# Mutating a minibinder against a HicB-like antitoxin

The target was a HicB-like antitoxin of toxin-antitoxin system domain-containing protein, possibly just one domain of it, and the binder was an 85-residue helical minibinder.

Target sequence: MKKHYKTLFEPQDEGGYTVTVPSLPGCISEGDSFDEALANIKEAIALYIESLKADGLPAPEENHLFLEIETYIEETTGA

Starting binder: SKKELIKEIDSLLDFVKALKSQKLSKKVKKELYKLREELAILKYKLERIPPNDKEAIEYYKQQFKPLKKGIVEFIEENVLPELNQ

All structures and binding outcomes here were predicted by computer, and none was measured experimentally.

The target's site combined a stretch of loop and strand, from Pro25 to Asp32, with a helical surface bearing Tyr48, Ser51, Leu52 and Asp55 and the loop beyond it. The binder laid its second helix across this site, with Lys26 and Lys29 near acidic residues at one end and Lys45 at the other. Its Tyr33, Glu37, Ala40, Ile41 and Tyr44 lay in between, while Tyr60 reached in from helix 3.

## Step 1: Y59W

The mutation Y59W, in helix 3, ranked far lower than the starting design, which remained the running best. Tyr59 had only grazed target Asp55, yet with tryptophan the binder could not be placed reliably on the target. So slight a contact does not explain the result, although the larger ring may have crowded its neighbours.

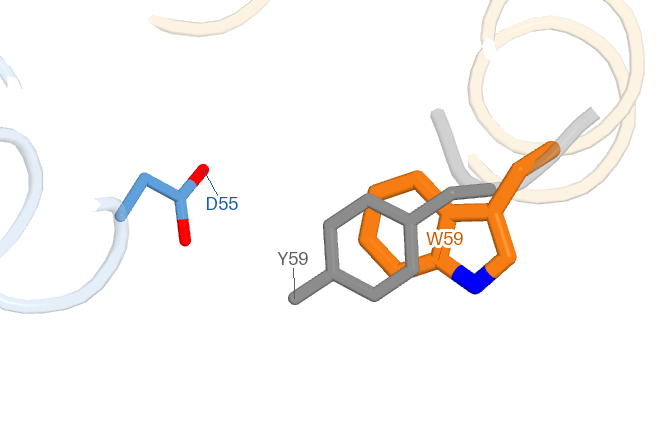
Y59W near target Asp55, with the old side chain in gray, the new one in orange and the target residue in blue. Throughout, dashed lines are the polar contacts of just the one model drawn; the text follows the consensus of the predictions, so the two can differ.

## Step 2: K34Y

K34Y, in helix 2, was predicted to be advantageous and entered the running best. Lys34 had no lasting partner on the target, whereas Tyr34 rested against target Leu47. Binder Glu37 also gained a hydrogen bond to the backbone of target Ile28. An aromatic ring offers leucine a broad nonpolar face, so the gain plausibly came from widening the hydrophobic interface.

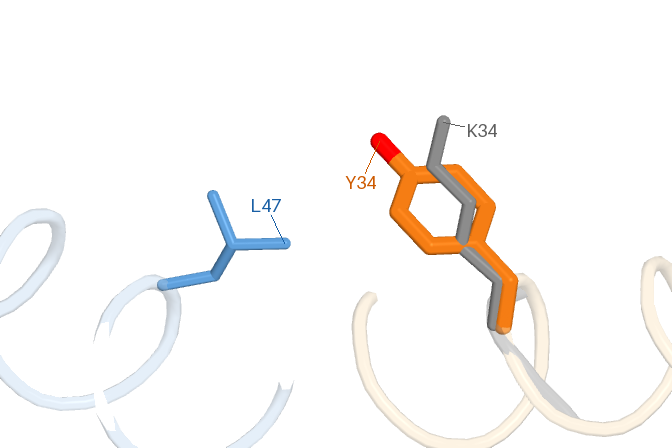
K34Y beside target Leu47.

## Step 3: Y34D and K45M

Together, Y34D and K45M in helix 2 were predicted to be severely damaging, and no dependable complex emerged. Aspartate put a charge where Tyr34 had covered target Leu47. Lys45 had hydrogen-bonded to the side chain and backbone of target Ser51, formed a salt bridge with Asp55, and lain against Leu52 and Leu57. Methionine can mimic lysine's nonpolar stem but not its charged tip. Either mutation could have been responsible.

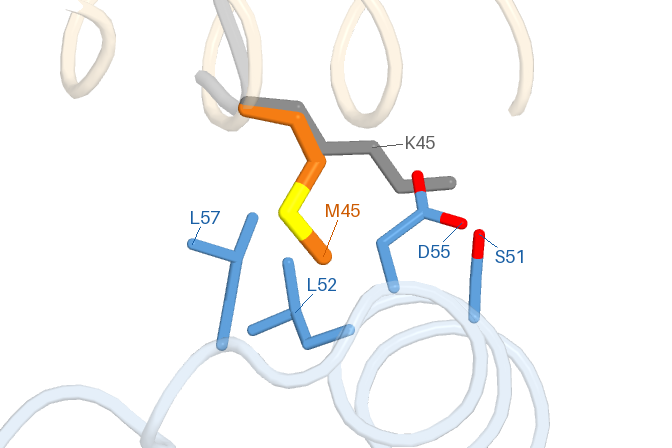
K45M, laid onto the earlier design's pose, among target Ser51, Leu52, Asp55 and Leu57.

## Step 4: Y33M and Y60F

The pair Y33M and Y60F ranked lower than the running best. In helix 2, Tyr33 had touched target Thr18, Ile28 and Glu30, and methionine exchanged Thr18 for Ser29. In helix 3, phenylalanine lacked the hydroxyl through which Tyr60 had hydrogen-bonded to target Asp55. The salt bridge from binder Lys29 to target Glu14 also disappeared. These polar losses may explain the decline, but the two mutations were not separated.

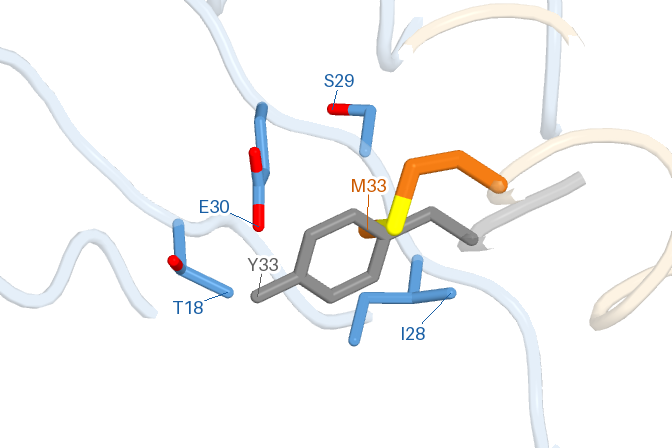
Y33M with target Thr18, Ile28, Ser29 and Glu30.

## Step 5: R36Y

With R36Y, in helix 2, the design ranked lower. Arg36 had brushed target Ile28, while the tyrosine settled against target Gly26. A new contact was therefore no guarantee of improvement. The rigid ring may have fitted poorly beside this loop, but the contacts gave no clear cause.

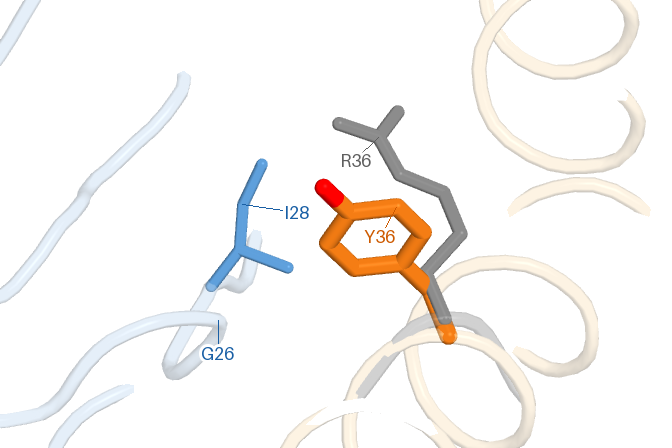
R36Y near target Gly26 and Ile28.

## Step 6: A40T and Y44F

A40T and Y44F, both in helix 2, ranked far lower. Each kept its partners: target Gly26 for position 40, and target Pro25, Leu52 and Pro60 for position 44. Elsewhere, binder Lys29, Tyr33 and Glu37 lost contact with target Glu14, Thr18 and Cys27, respectively. Binder Lys30 gained a salt bridge to target Glu43, and binder Tyr33 a hydrogen bond to target Glu30. The branched threonine may have nudged the helix, though the missing tyrosine hydroxyl could also have mattered.

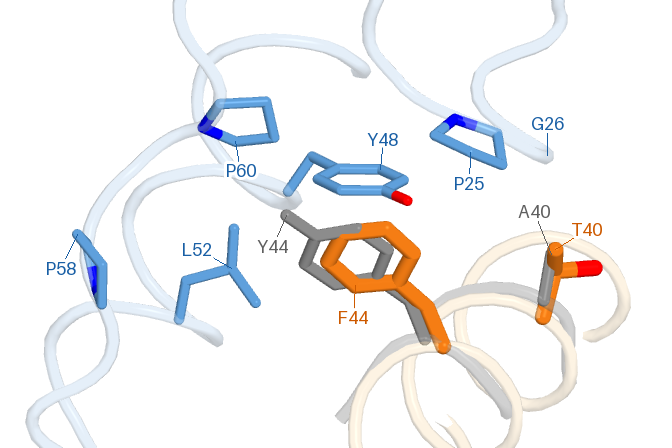
Y44F and A40T with target Pro25, Gly26, Tyr48, Leu52, Pro58 and Pro60.

## Step 7: K45R

On its own, K45R was predicted to be highly damaging, leaving the binder's position uncertain. Arginine preserved the positive charge, so charge alone was evidently insufficient. Its broad, flat guanidinium group probably could not replace the compact lysine tip between target Ser51 and Asp55.

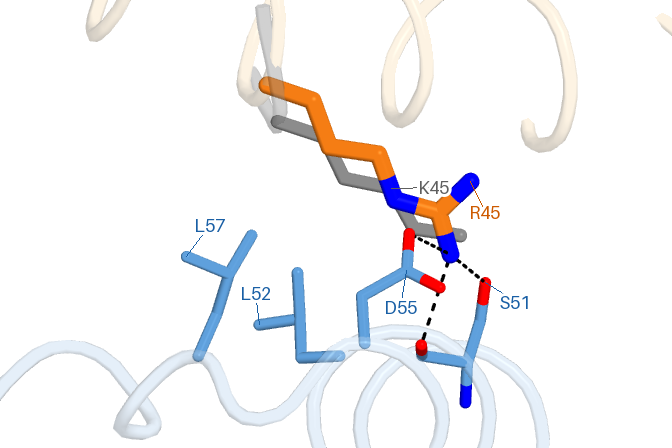
K45R among target Ser51, Leu52, Asp55 and Leu57.

## Step 8: K29R

K29R, early in helix 2, ranked higher and was carried forward with Tyr34. Lys29 had paired with target Glu14, whereas Arg29 lay against target Glu30 and formed salt bridges with Glu30 and Asp32. Binder Tyr33 shifted from target Thr18 to Ser29, and binder Glu37 lost its backbone hydrogen bond. Guanidinium can engage neighbouring carboxylates at once, which may explain why the exchange that hurt at position 45 helped here.

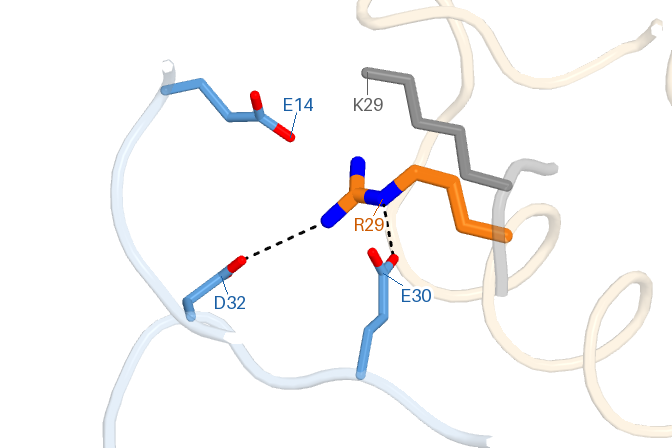
K29R with target Glu14, Glu30 and Asp32.

## Step 9: K20R, R36P and E37D

Combining K20R in helix 1 with R36P and E37D in helix 2 ranked far lower and yielded no convincing binding arrangement. Lys20 had only skimmed target Gln12 and Thr18, as Arg36 had Ile28, but Glu37 had sat against target Cys27, Ala44 and Tyr48. Proline disrupts helical hydrogen bonding, making it a natural suspect, although the shorter aspartate or the new arginine may have contributed.

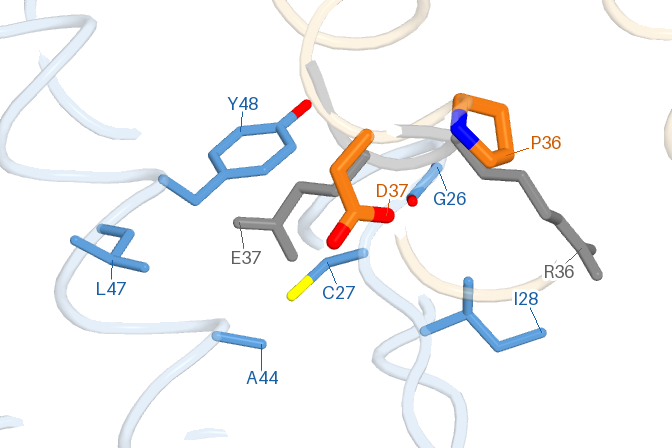
E37D and R36P with target Gly26, Cys27, Ile28, Ala44, Leu47 and Tyr48.

## Step 10: K45N

The single mutation K45N was predicted to be strongly damaging, and the binder had no well-defined place on the target. Asparagine can form hydrogen bonds, but it is short and neutral. It could not replace the salt bridge to target Asp55, and probably lacked the reach to engage Ser51 while covering Leu52 and Leu57.

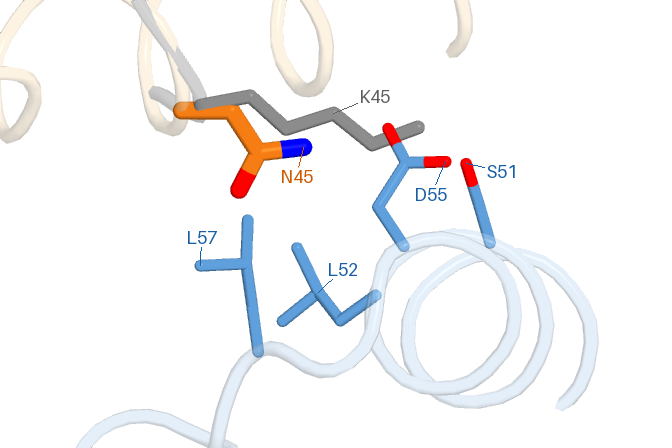
K45N, superimposed on the earlier design's pose, with target Ser51, Leu52, Asp55 and Leu57.

## Step 11: R36V, E37M and K45R

A variant carrying R36V, E37M and K45R ranked far lower, without a trustworthy model of the complex. Valine and methionine made helix 2 less polar near target Ile28 and Tyr48. However, K45R alone had already produced a similar fall, so this step said little about the other two mutations.

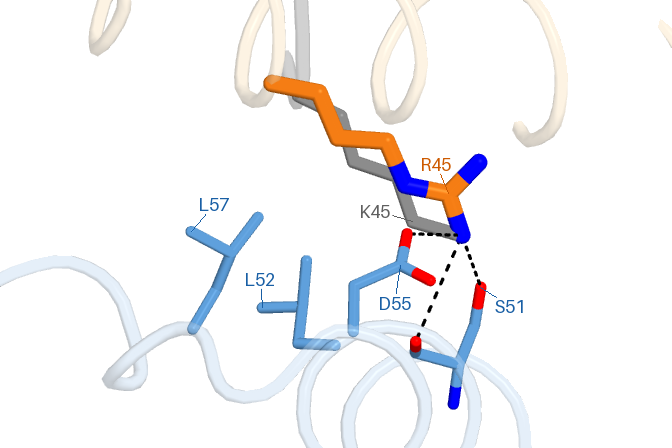
K45R in the triple variant, with target Ser51, Leu52, Asp55 and Leu57.

## Step 12: E37N and E38I

The adjacent mutations E37N and E38I were predicted to be advantageous, and both joined the running best. Asn37 gave up glutamate's contacts with target Cys27, Ala44 and Tyr48, instead touching Ile28 and hydrogen-bonding to its backbone. Glu38 had lacked a consistent partner, but Ile38 met target Leu47. Binder Arg36 and Tyr44 gained contact with target Ile28 and Tyr48, respectively, while binder Arg29 lay less closely against target Glu30.

A neutral amide suits an exposed strand backbone, and isoleucine suits a leucine. Either match, or the removal of negative charge facing an acidic target, could have helped.

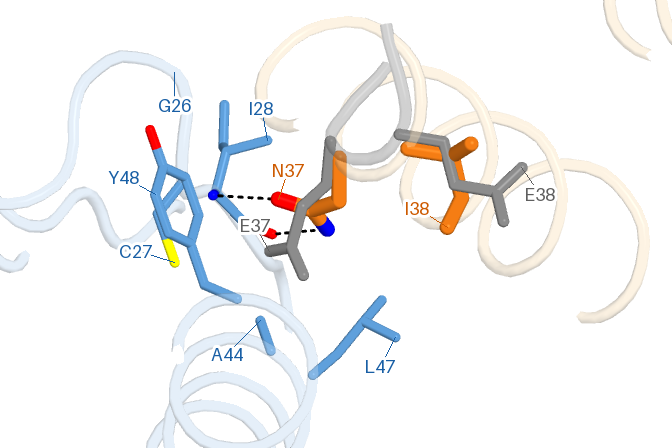
E37N and E38I with target Gly26, Cys27, Ile28, Ala44, Leu47 and Tyr48.

## Step 13: D14N, R36L and K68R

With D14N, R36L and K68R, one in each helix, the design ranked higher and became the running best. Positions 14 and 68 did not engage the target before or after. Leu36 kept arginine's contact with target Ile28, now with a wholly nonpolar side chain. Binder Tyr33 gained a hydrogen bond to target Glu30, while binder Arg29 lost its bridge to target Asp32. Leucine was a plausible contributor, but its effect was not isolated.

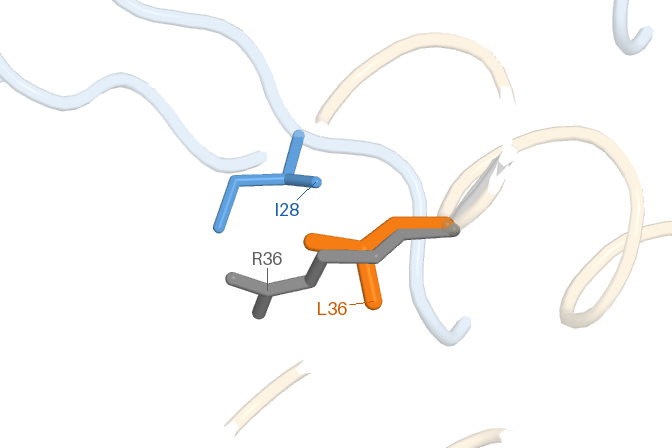
R36L beside target Ile28.

## Step 14: R29G and Q63A

R29G with Q63A was predicted to be very damaging. Glycine removed the salt bridge to target Glu30, and a new bridge to that residue from binder Lys20 apparently did not compensate. Position 63, in helix 3, had no regular target contact in either form. The lost charge and glycine's tendency to loosen helices offer likely reasons, though Q63A could not be excluded.

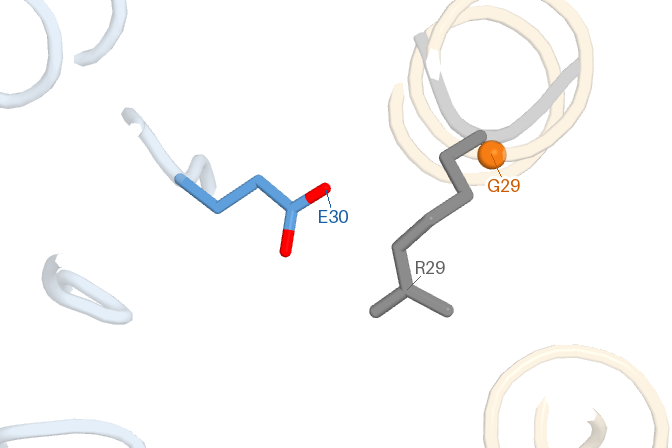
R29G near target Glu30.

## Step 15: E76K

E76K, in helix 3, was predicted to be tolerated, ranking about level with the running best, and was not kept. Neither side chain held a contact with the target, which probably explains why even a charge reversal mattered so little.

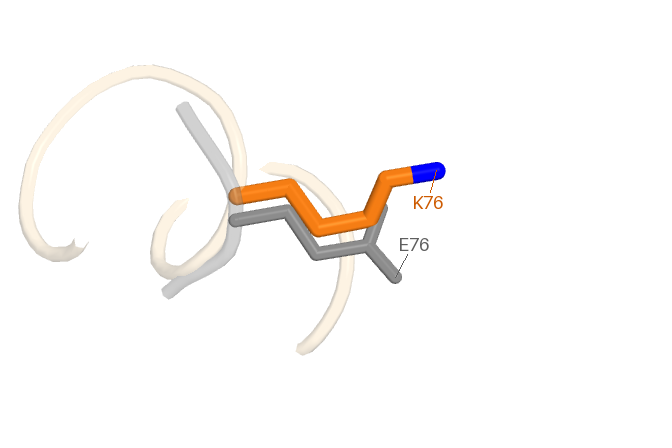
E76K, with no target residue near enough to be drawn.

## Step 16: Y33F and L35F

Y33F and L35F, in helix 2, left the ranking essentially unchanged and were not adopted. Phe33 still covered target Ile28, Ser29 and Glu30, but without the hydrogen bond to Glu30. Position 35 stayed out of the interface. This suggested that the ring at position 33 mattered more than its hydroxyl, unless the two mutations offset each other.

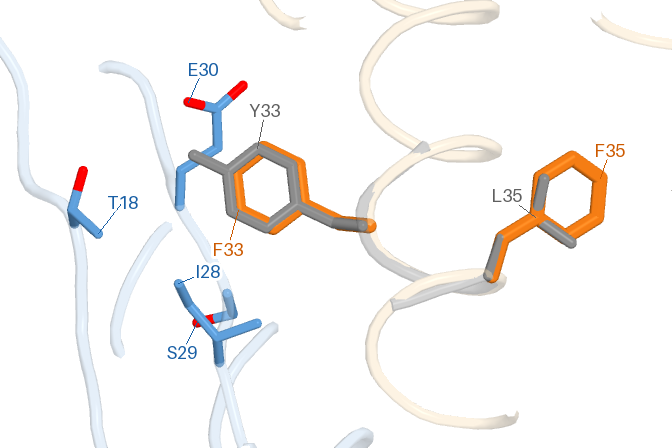
Y33F and L35F with target Thr18, Ile28, Ser29 and Glu30.

## Step 17: K61R

The helix 3 mutation K61R was predicted to be tolerated, with no real change in rank, so the running best stood. The charge was conserved, and neither residue made a persistent contact with the target.

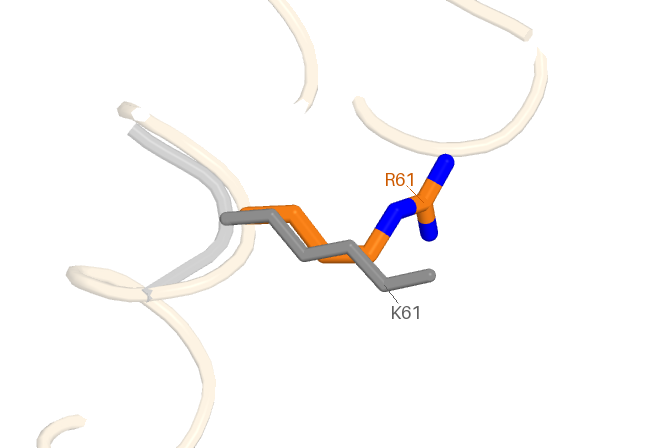
K61R, with no target residue close enough to show.

## The design with D14N, K29R, K34Y, R36L, E37N, E38I and K68R

The overall best came from step 13 and included the mutations kept in steps 2, 8 and 12. It ranked far higher than the starting design, and its interface was predicted with confidence.

Final binder: SKKELIKEIDSLLNFVKALKSQKLSKKVRKELYYLLNILAILKYKLERIPPNDKEAIEYYKQQFKPLRKGIVEFIEENVLPELNQ

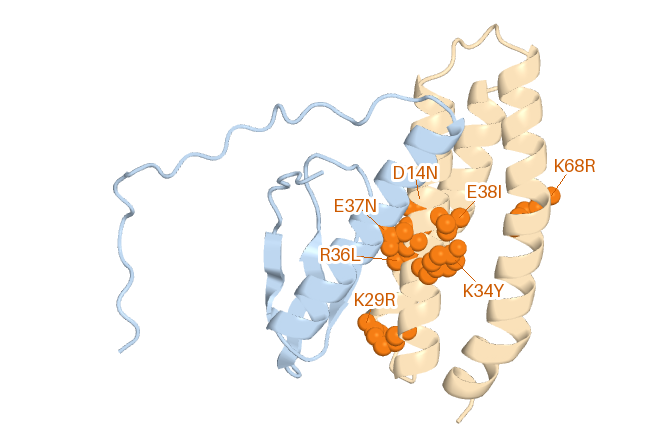
The whole final complex, with the target in pale blue, the binder in pale orange and the side chains that differ from the start as orange spheres.

## What the predictions favored

The predictions favored a helix with positive charges at both ends of a largely nonpolar face. At one end, binder Lys45 engaged target Ser51 and Asp55, with binder Tyr60 also bonding to Asp55. At the other, binder Lys26 paired with target Asp32 and Glu36, and arginine was preferred to lysine at binder position 29, facing target Glu30.

Between them, the favored binder had an aromatic ring at 33 and leucine at 36 against the target strand, Asn37 bonded to that strand's backbone, and Tyr34, Ile38 and Ile41 around target Leu47. It retained the small Ala40 against target Gly26, and Tyr44 among target Pro25, Tyr48, Leu52 and Pro60. Of the adopted mutations, only K34Y and K29R were tested singly.

The predictions argued most consistently against replacing binder Lys45, even with arginine. They also disfavored tryptophan at 59, tyrosine at 36 and, within combinations, proline or glycine in helix 2, A40T with Y44F, and Y33M with Y60F.